# Mutating a nanobody against a bacterial cyclophilin-like domain

A loop leucine, flanked in sequence by a histidine and an arginine, lay at the centre of the site examined here, offering a hydrophobic side chain amid polar and charged neighbours. It belongs to a cyclophilin-like domain-containing protein from Alphaproteobacteria, and the sequence shown may be only one domain of that protein. The binder was a 117-residue nanobody. All structures and binding effects described below were computed, and none was measured.

Target sequence: MWKSTLGAAAVALGLSGAAMAQEQISISSGWGDVTATLADNEAAEALLEMLPLTIDMRDHLRQEKTGYLPSDLPELARQRDFSTGTLGLWSSNHFVIYYSSGSVPAPGIIILGQVTGDVSIFDRPGNLTVELTRLE

Starting nanobody: QVQLQESGGGLVQPGGSLRLSCAASGSITKILENGWYRQAPGKQRELVAAIDDKGYTNYADSVKGRFTISRDNAKNTVYLQMNSLKPEDTAVYYCTADLEGDDPEYWGQGTQVTVSS

Predicted starting complex, target first:
Amino acid sequence: MWKSTLGAAAVALGLSGAAMAQEQISISSGWGDVTATLADNEAAEALLEMLPLTIDMRDHLRQEKTGYLPSDLPELARQRDFSTGTLGLWSSNHFVIYYSSGSVPAPGIIILGQVTGDVSIFDRPGNLTVELTRLE
Amino acid sequence: QVQLQESGGGLVQPGGSLRLSCAASGSITKILENGWYRQAPGKQRELVAAIDDKGYTNYADSVKGRFTISRDNAKNTVYLQMNSLKPEDTAVYYCTADLEGDDPEYWGQGTQVTVSS
Repeated sequence: MWKSTLGAAAVALGLSGAAMAQEQISISSGWGDVTATLADNEAAEALLEMLPLTIDMRDHLRQEKTGYLPSDLPELARQRDFSTGTLGLWSSNHFVIYYSSGSVPAPGIIILGQVTGDVSIFDRPGNLTVELTRLE
Repeated sequence: QVQLQESGGGLVQPGGSLRLSCAASGSITKILENGWYRQAPGKQRELVAAIDDKGYTNYADSVKGRFTISRDNAKNTVYLQMNSLKPEDTAVYYCTADLEGDDPEYWGQGTQVTVSS
């Protein structure tokens, strides 16, 4: 048996890179829609499993829109720095869309993903309701 | 039904300091966030600093380390301590308040700050 020992290797190796790094979502609102790519981590995976999801969001500190998730996400390593388009998690259940760059105080945010469209549609005061849905 | 009144603006030499105050009055429920904005002639209005009801802050890069926003929840007053003032800080400064349960935010009429010799 020349042994399909590695007979599935090409299949397994060829497929291992395609799975999770490129999960995409739509963030739809009355102010417009954007696409985002989710990070490859347990918290982003847990968020994906909640979709579709509607979040009532408010403006916070003129740097982000923030709203509550229906349940907590898993705890992971946090960082303080964020950039324009970062999707973040403050605390255990505050979903955040950053439309500016900067740094938050300790303990920081978990990175959930990155907006790939025009995040500036959120760069204005006021509340809005967003809908998060899977893109495929 | 909510009014914001700024005070503390004026003329100051470069390197000097000013402290702006903004008192809210009227039918105040809970102020979730306060801000200071400024607008120089011929420029767009820009955020200077913001503070929420838990004390978290955001500062424009141009003022970090020189300006400090603070608030007194009991007095419904927000402050902006401005140190090491530069001519480019010359602007009309506006305060804002965002109240629980409603939008849009409230704005003051503005106070002039002039940094000049």

Residues are numbered sequentially along each chain, not by an antibody scheme. Target residues are always labelled as such; all others belong to the nanobody.

In the starting model, target Leu61 was surrounded by Glu33 of CDR1 and by Ala50 and Asn58 of CDR2, with Glu33 and Asn58 also hydrogen-bonding to its backbone. Glu33 rested against target His60 and lay near the like charge of target Asp59. Asp52 hydrogen-bonded to target His60, Tyr56 lay against target Trp90 and Pro105, and the framework residues Tyr37 and Leu47 met target Arg62. Each design was made from, and compared with, the best so far, termed the current lead.

## Ala50→Met and Asp103→Tyr

The design combining Ala50→Met with Asp103→Tyr ranked lower than the starting nanobody. Ala50 had packed against target Leu61, while Asp103, in CDR3, only grazed target Asn127. Both replacements added bulk, but the complex could not be modelled with confidence, so neither could be singled out as the cause.

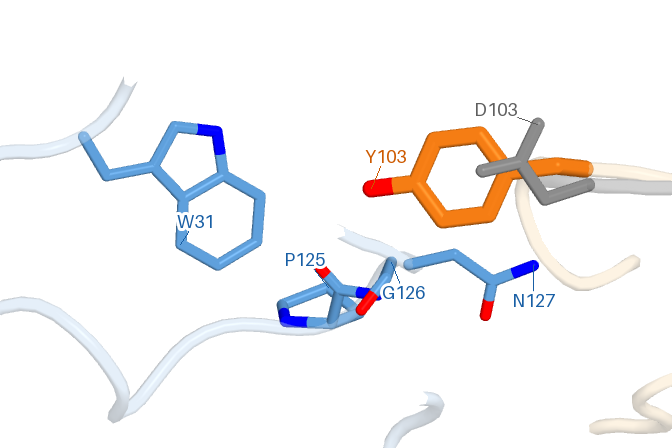
Asp103→Tyr overlaid on the earlier pose near target Trp31, Pro125, Gly126 and Asn127, with the old side chain in gray, the new one in orange and target residues in blue. Each close-up shows one of several predicted models, with close polar atoms joined by dashes; the text goes by what most predictions agree on, which may be fewer bonds.

## Thr57→Met and Asn58→Leu

Predicted binding was weaker with Thr57→Met and Asn58→Leu in CDR2. Thr57 had made only marginal contact with target Leu61, whereas Asn58 hydrogen-bonded to its backbone. A leucine side chain cannot form that bond, which may have mattered, although no reliable pose was available to show it.

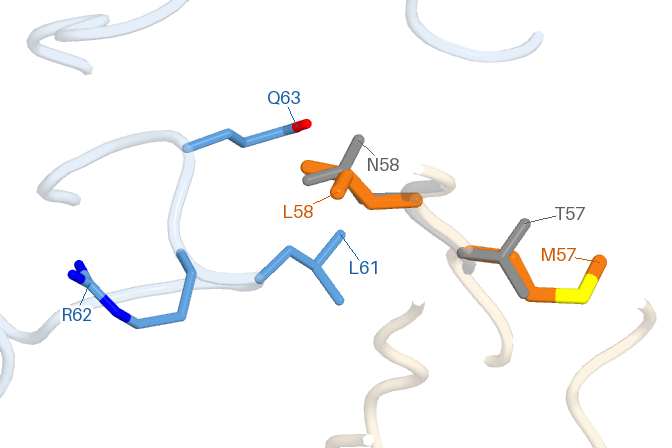
Asn58→Leu and Thr57→Met overlaid on the earlier pose beside target Leu61, Arg62 and Gln63.

## Glu33→Leu and Ala50→Ser

Glu33→Leu together with Ala50→Ser gave a design expected to be a weaker binder. Leucine removed the negative charge near target Asp59, but also the side chain's capacity to hydrogen-bond, and serine placed a hydroxyl where alanine had met hydrophobic target Leu61. The binding mode was uncertain, leaving both explanations tentative.

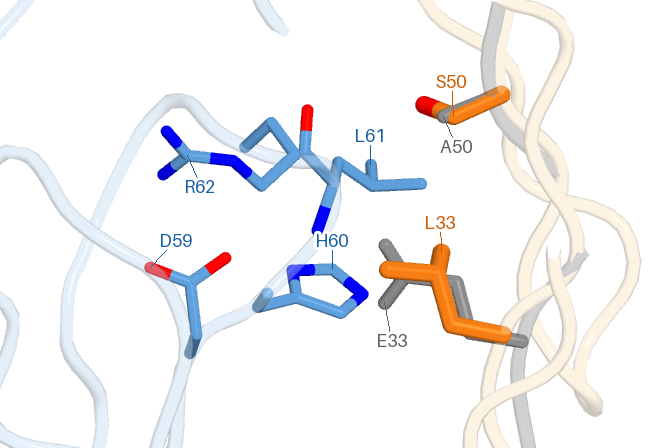
Glu33→Leu and Ala50→Ser overlaid on the earlier pose beside target Asp59, His60, Leu61 and Arg62.

## Tyr56→Leu and Asn58→His

With Tyr56→Leu and Asn58→His, the nanobody ranked lower. The mutations took away the aromatic ring lying against target Trp90 and Pro105 and put a more rigid group in place of the amide bonded to target Leu61. Either could have spoiled the fit, and the new contacts could not be assigned reliably.

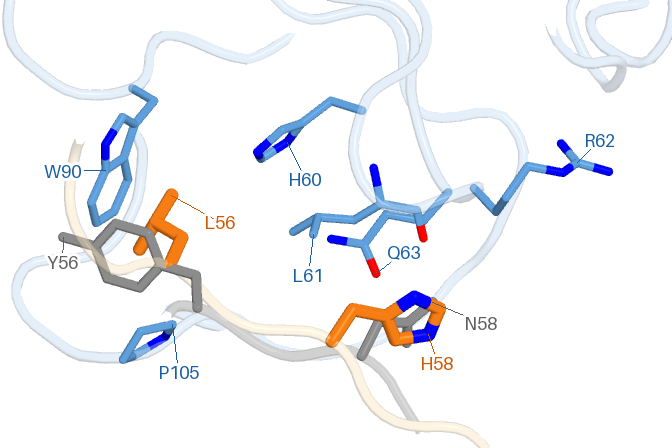
Asn58→His and Tyr56→Leu with target His60, Leu61, Arg62, Gln63, Trp90 and Pro105.

## Glu33→His and Ala50→Val

Glu33→His and Ala50→Val weakened predicted binding. Both original residues had touched target Leu61, so an imidazole ring and a branched side chain altered its surroundings at once. Poor shape matching was plausible, but the model settled on no dependable arrangement.

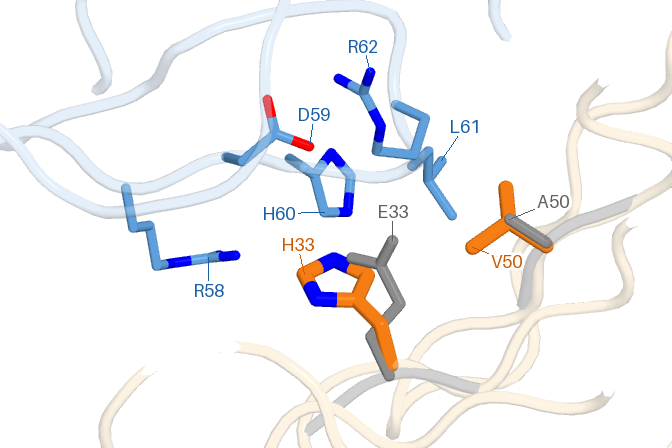
Glu33→His and Ala50→Val overlaid on the earlier pose beside target Arg58, Asp59, His60, Leu61 and Arg62.

## Asp52→Trp and Tyr56→Gly

The design carrying Asp52→Trp and Tyr56→Gly was expected to bind more weakly. A large indole replaced the carboxylate that hydrogen-bonded to target His60, and glycine left no side chain to cover target Trp90 and Pro105. Its placement on the target was unresolved.

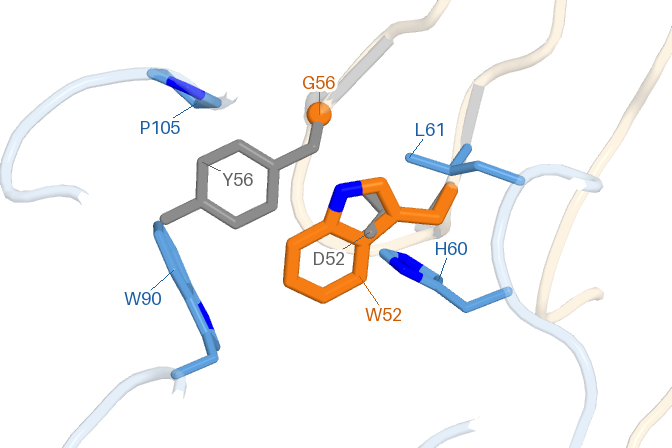
Asp52→Trp and Tyr56→Gly overlaid on the earlier pose beside target His60, Leu61, Trp90 and Pro105.

## Asn58→Asp and Glu105→Lys

Asn58→Asp, paired with Glu105→Lys in CDR3, ranked lower and yielded no trustworthy pose. Aspartate resembles asparagine in shape but cannot donate a hydrogen bond, which the backbone of target Leu61 may have required. Glu105 had only brushed target Pro125, and the effect of reversing its charge could not be separated. The starting nanobody remained the current lead.

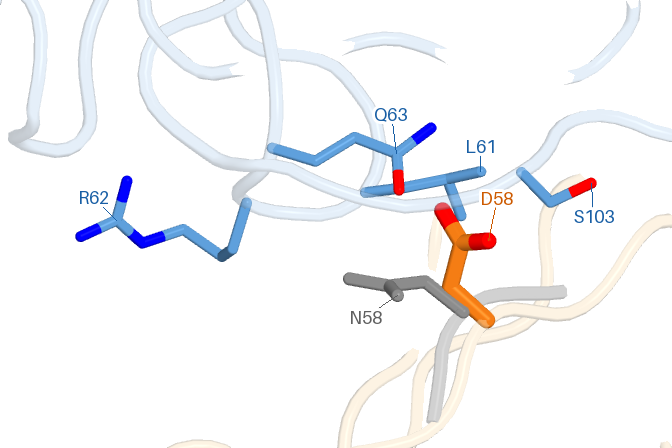
Asn58→Asp overlaid on the earlier pose near target Leu61, Arg62, Gln63 and Ser103.

## Glu33→Asp and Lys54→Leu

Predicted binding was much stronger with Glu33→Asp and Lys54→Leu, and this design became the current lead. Shorter by a methylene group, Asp33 kept the hydrogen bond to the backbone of target Leu61, no longer sat close to target Asp59, and formed a salt bridge with target Arg58. Neighbouring Leu32 now packed against that arginine, although Tyr56 lost contact with target Trp90.

Position 54, in CDR2, had no consistent target contact before or after. Trading a repulsion for an attraction at position 33 was therefore the likelier explanation, though the mutations were not tested separately.

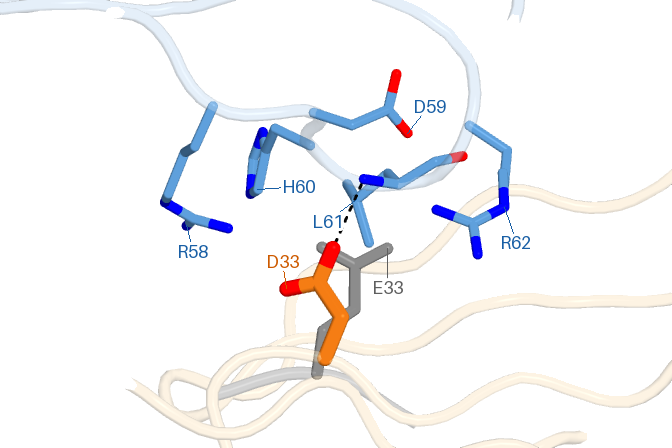
Glu33→Asp with target Arg58, Asp59, His60, Leu61 and Arg62.

## Asn58→Arg

Introduced alone, Asn58→Arg ranked lower than the current lead and was not kept. Asparagine had hydrogen-bonded to the backbone of target Leu61; arginine preserved that bond, reached the backbone of target Arg62 and packed against target Leu61. These apparently favourable contacts did not account for the result.

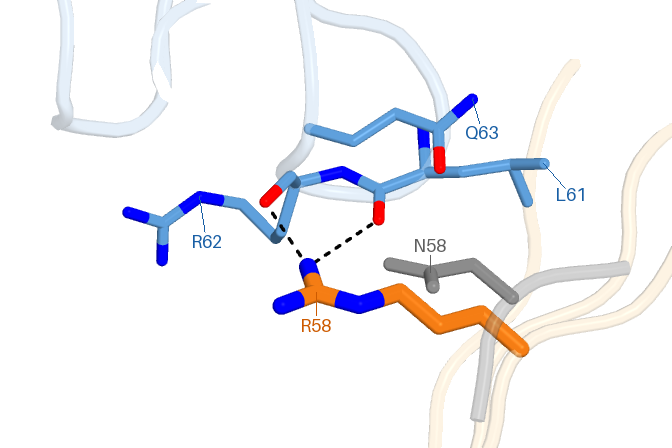
Asn58→Arg with target Leu61, Arg62 and Gln63.

## Ala50→Met and Glu105→Phe

Ala50→Met with Glu105→Phe produced an expected stronger binder, and both mutations were carried forward. Alanine had reached only target Leu61, while the longer, flexible methionine also packed against target Arg62. Phe105 made no persistent contact, where glutamate had grazed target Pro125.

Broader packing at position 50 may have helped, but its contribution was not isolated. The same methionine had appeared in a lower-ranked design, with a different partner mutation and before Asp33 and Leu54 were present.

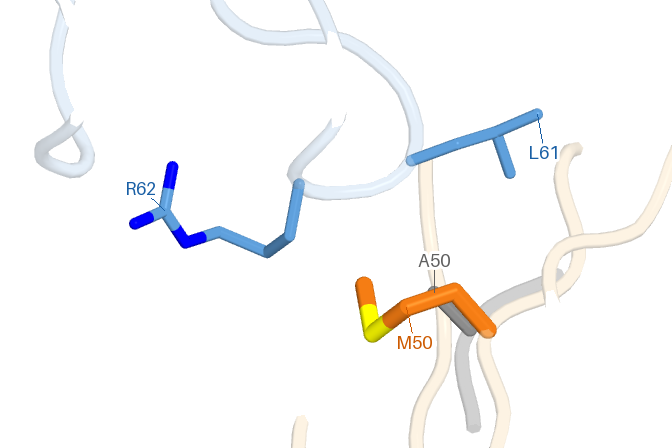
Ala50→Met with target Leu61 and Arg62.

## Leu32→Val and Tyr56→Lys

The combination of Leu32→Val and Tyr56→Lys ranked far lower. Leu32 had lain against target Arg58, and Tyr56 against target Pro105. Valine has less reach and lysine lacks a flat ring, so both contacts may have suffered, but the pose was too uncertain to tell.

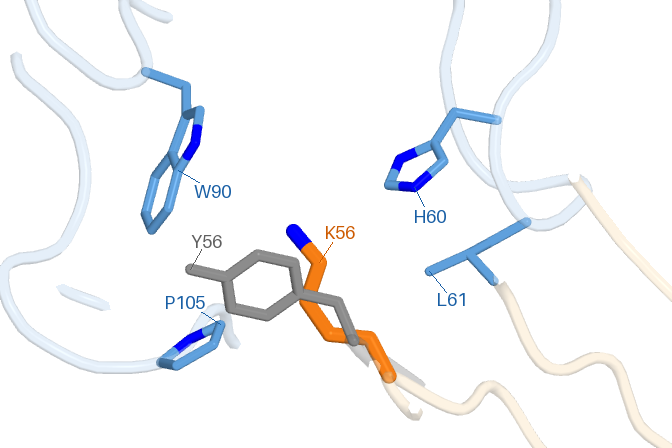
Tyr56→Lys with target His60, Leu61, Trp90 and Pro105.

## Asp33→Ser and Tyr56→Arg

After Asp33→Ser and Tyr56→Arg, predicted binding was much weaker. Serine lost the salt bridge to target Arg58 and the backbone hydrogen bond to target Leu61, which it now scarcely reached. Arg56 retained contact with target Pro105 and added target Trp90, Asp52 packed against target His60, and Asp98 of CDR3 took up a salt bridge with target Arg58. These gains apparently could not replace the interactions of Asp33.

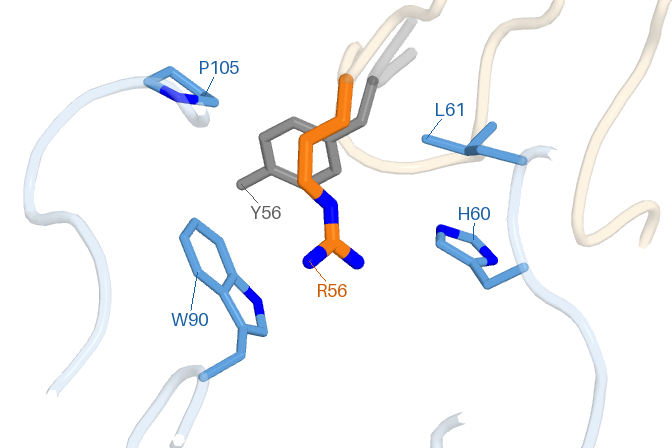
Tyr56→Arg with target His60, Leu61, Trp90 and Pro105.

## Asp33→Glu and Asp52→Ser

Asp33→Glu and Asp52→Ser gave a design expected to be a far weaker binder. Glutamate kept the backbone bond to target Leu61 and packed against target His60, but made no salt bridge with target Arg58 despite its unchanged charge. Ser52 lost the hydrogen bond to target His60 and only skimmed that residue and target Leu61. Either polar loss could have contributed.

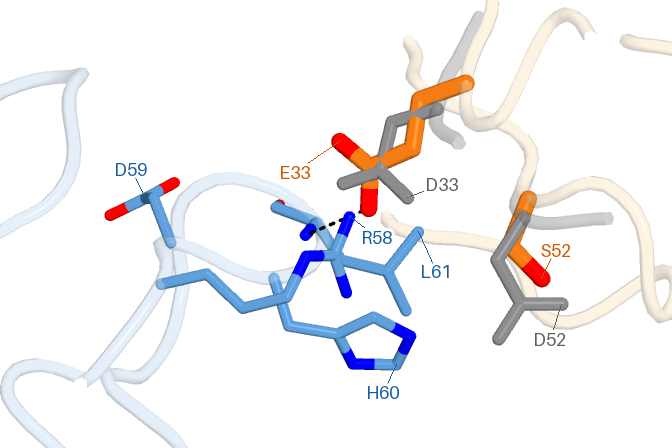
Asp33→Glu and Asp52→Ser with target Arg58, Asp59, His60 and Leu61.

## Leu32→Asp and Asp98→Lys

With Leu32→Asp and Asp98→Lys, the design ranked much lower. The new charges might have complemented target Arg58 and Asp59, yet neither formed a salt bridge. Asp32 gave up the leucine's packing on target Arg58, Lys98 touched target Asp59 as lightly as aspartate had, and the nanobody shifted on the target.

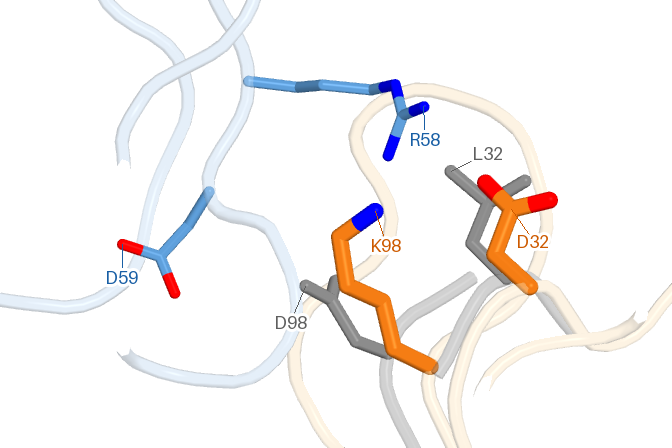
Leu32→Asp and Asp98→Lys with target Arg58 and Asp59.

## Asn58→Arg alongside Met50 and Phe105

Asn58→Arg, now made in the lead containing Met50 and Phe105, strengthened predicted binding and was retained. Like asparagine, arginine bonded to the backbone of target Leu61 and packed against target Gln63, but it also hydrogen-bonded to the backbone of target Arg62. Phe105 came to rest against target Arg62, while Asp98 lay near the like charge of target Asp59.

The same mutation had ranked lower earlier while making the same backbone bonds. Its value thus seemed to depend on Met50, Phe105 or both, perhaps through their packing around target Arg62.

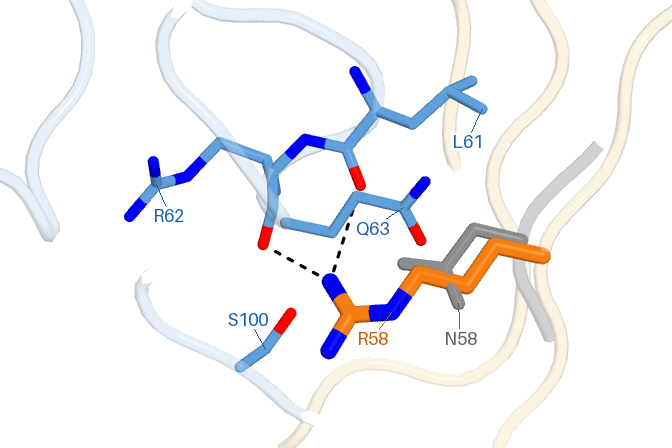
Asn58→Arg with target Leu61, Arg62, Gln63 and Ser100.

## Leu32→Ile and Asp98→Thr

Predicted binding fell sharply with Leu32→Ile and Asp98→Thr. Threonine removed the like charge near target Asp59 but made no lasting contact of its own. Isoleucine, which branches closer to the backbone than leucine, only grazed target Arg58. The lost packing suggested that shape mattered at position 32, although Asp98 may also have had a role that its contacts did not reveal.

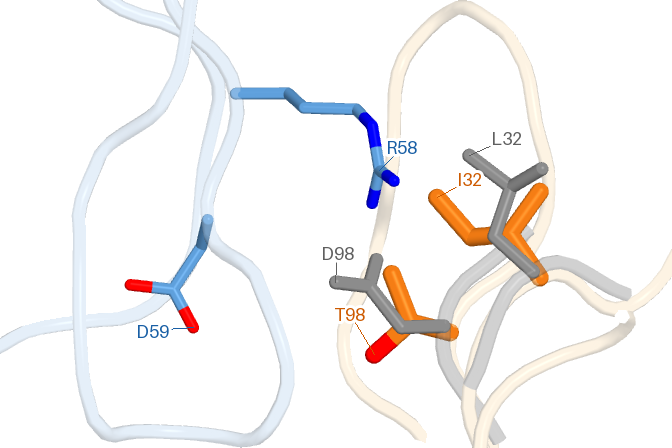
Leu32→Ile and Asp98→Thr with target Arg58 and Asp59.

## Asp33→Glu and Thr57→Val

The design with Asp33→Glu and Thr57→Val ranked well below the current lead. Glu33 kept its hold on target Leu61 and touched target His60, but lacked the salt bridge to target Arg58. Leu32 also lost contact with that arginine, and the backbone hydrogen bond from Gly101 of CDR3 to target Asn127 disappeared. Asp98 no longer neighboured target Asp59, the nanobody's Arg58 gained packing on target Leu61, and Val57 brushed that leucine, but these changes evidently did not compensate.

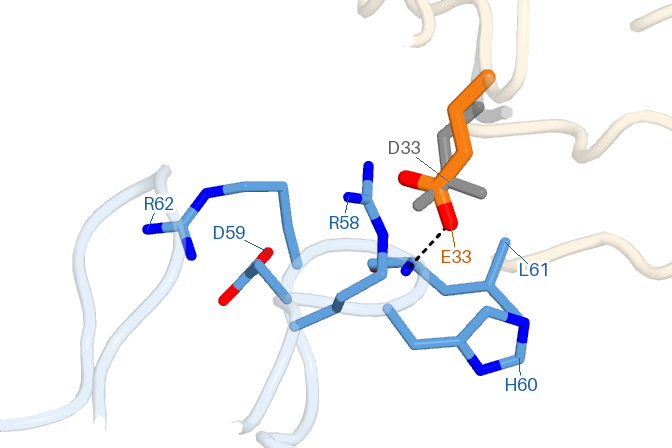
Asp33→Glu with target Arg58, Asp59, His60, Leu61 and Arg62.

## Asp33→Glu and Phe105→Ile

Asp33→Glu combined with Phe105→Ile was expected to be a much weaker binder. Phenylalanine had packed against target Arg62 and Pro125, whereas isoleucine only glanced off the proline. Glu33 still bonded to target Leu61, but the salt bridge, the Leu32 packing and the Gly101 hydrogen bond were again lost, along with the proximity of Asp98 to target Asp59. The recurrence of these losses with a different partner mutation pointed to the extra length of glutamate.

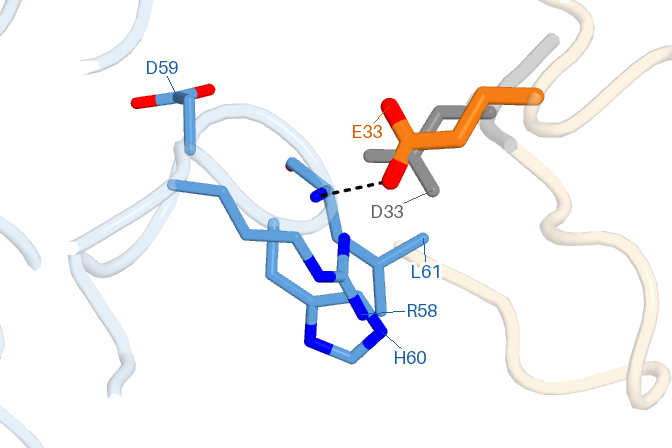
Asp33→Glu with target Arg58, Asp59, His60 and Leu61.

## The resulting design

The best design overall carried Glu33→Asp, Ala50→Met, Lys54→Leu, Asn58→Arg and Glu105→Phe. It ranked far higher than the starting nanobody, and its interface was predicted with confidence.

Final nanobody: QVQLQESGGGLVQPGGSLRLSCAASGSITKILDNGWYRQAPGKQRELVAMIDDLGYTRYADSVKGRFTISRDNAKNTVYLQMNSLKPEDTAVYYCTADLEGDDPFYWGQGTQVTVSS

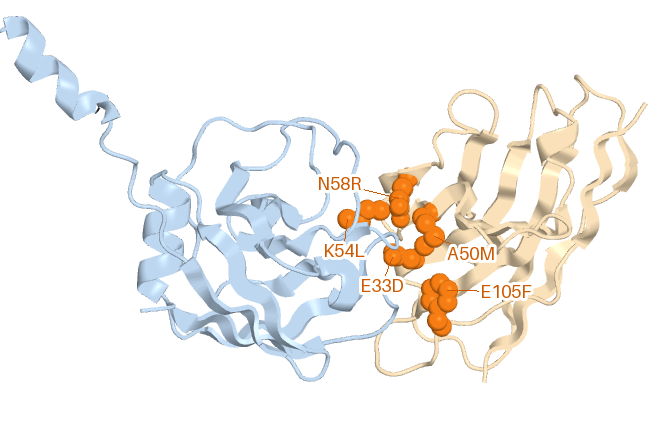
The final complex, with the target in pale blue, the nanobody in pale orange and the side chains that differ from the start as orange spheres.

## What the predictions favoured at this site

The modelled interface centred on the target segment from Arg58 to Gln63. The clearest preference was for a short acidic side chain at position 33, where aspartate bridged to target Arg58 while bonding to the backbone of target Leu61. Leucine at position 32 supported it by packing against the same arginine.

Around target Leu61 and Arg62, the predictions favoured a flexible hydrophobic methionine at position 50, an aromatic ring at 105 and a long hydrogen-bond donor at 58, with arginine helping there only once the other two were present. Asp52 supplied a hydrogen bond to target His60, Tyr56 a ring against target Pro105, and Gly101 a backbone bond to target Asn127. Leu54 was carried along without an evident interface role.

The predictions argued against lengthening or neutralising Asp33, replacing Leu32 with a β-branched or acidic residue, or giving up Asp52, Tyr56 or Phe105, although all of this evidence came from paired mutations. Neither replacement of Asp98 came with a gain, despite its nearness to target Asp59. Overall, they favoured side chains whose length and shape placed them precisely, since a suitable charge or an added contact was not sufficient on its own.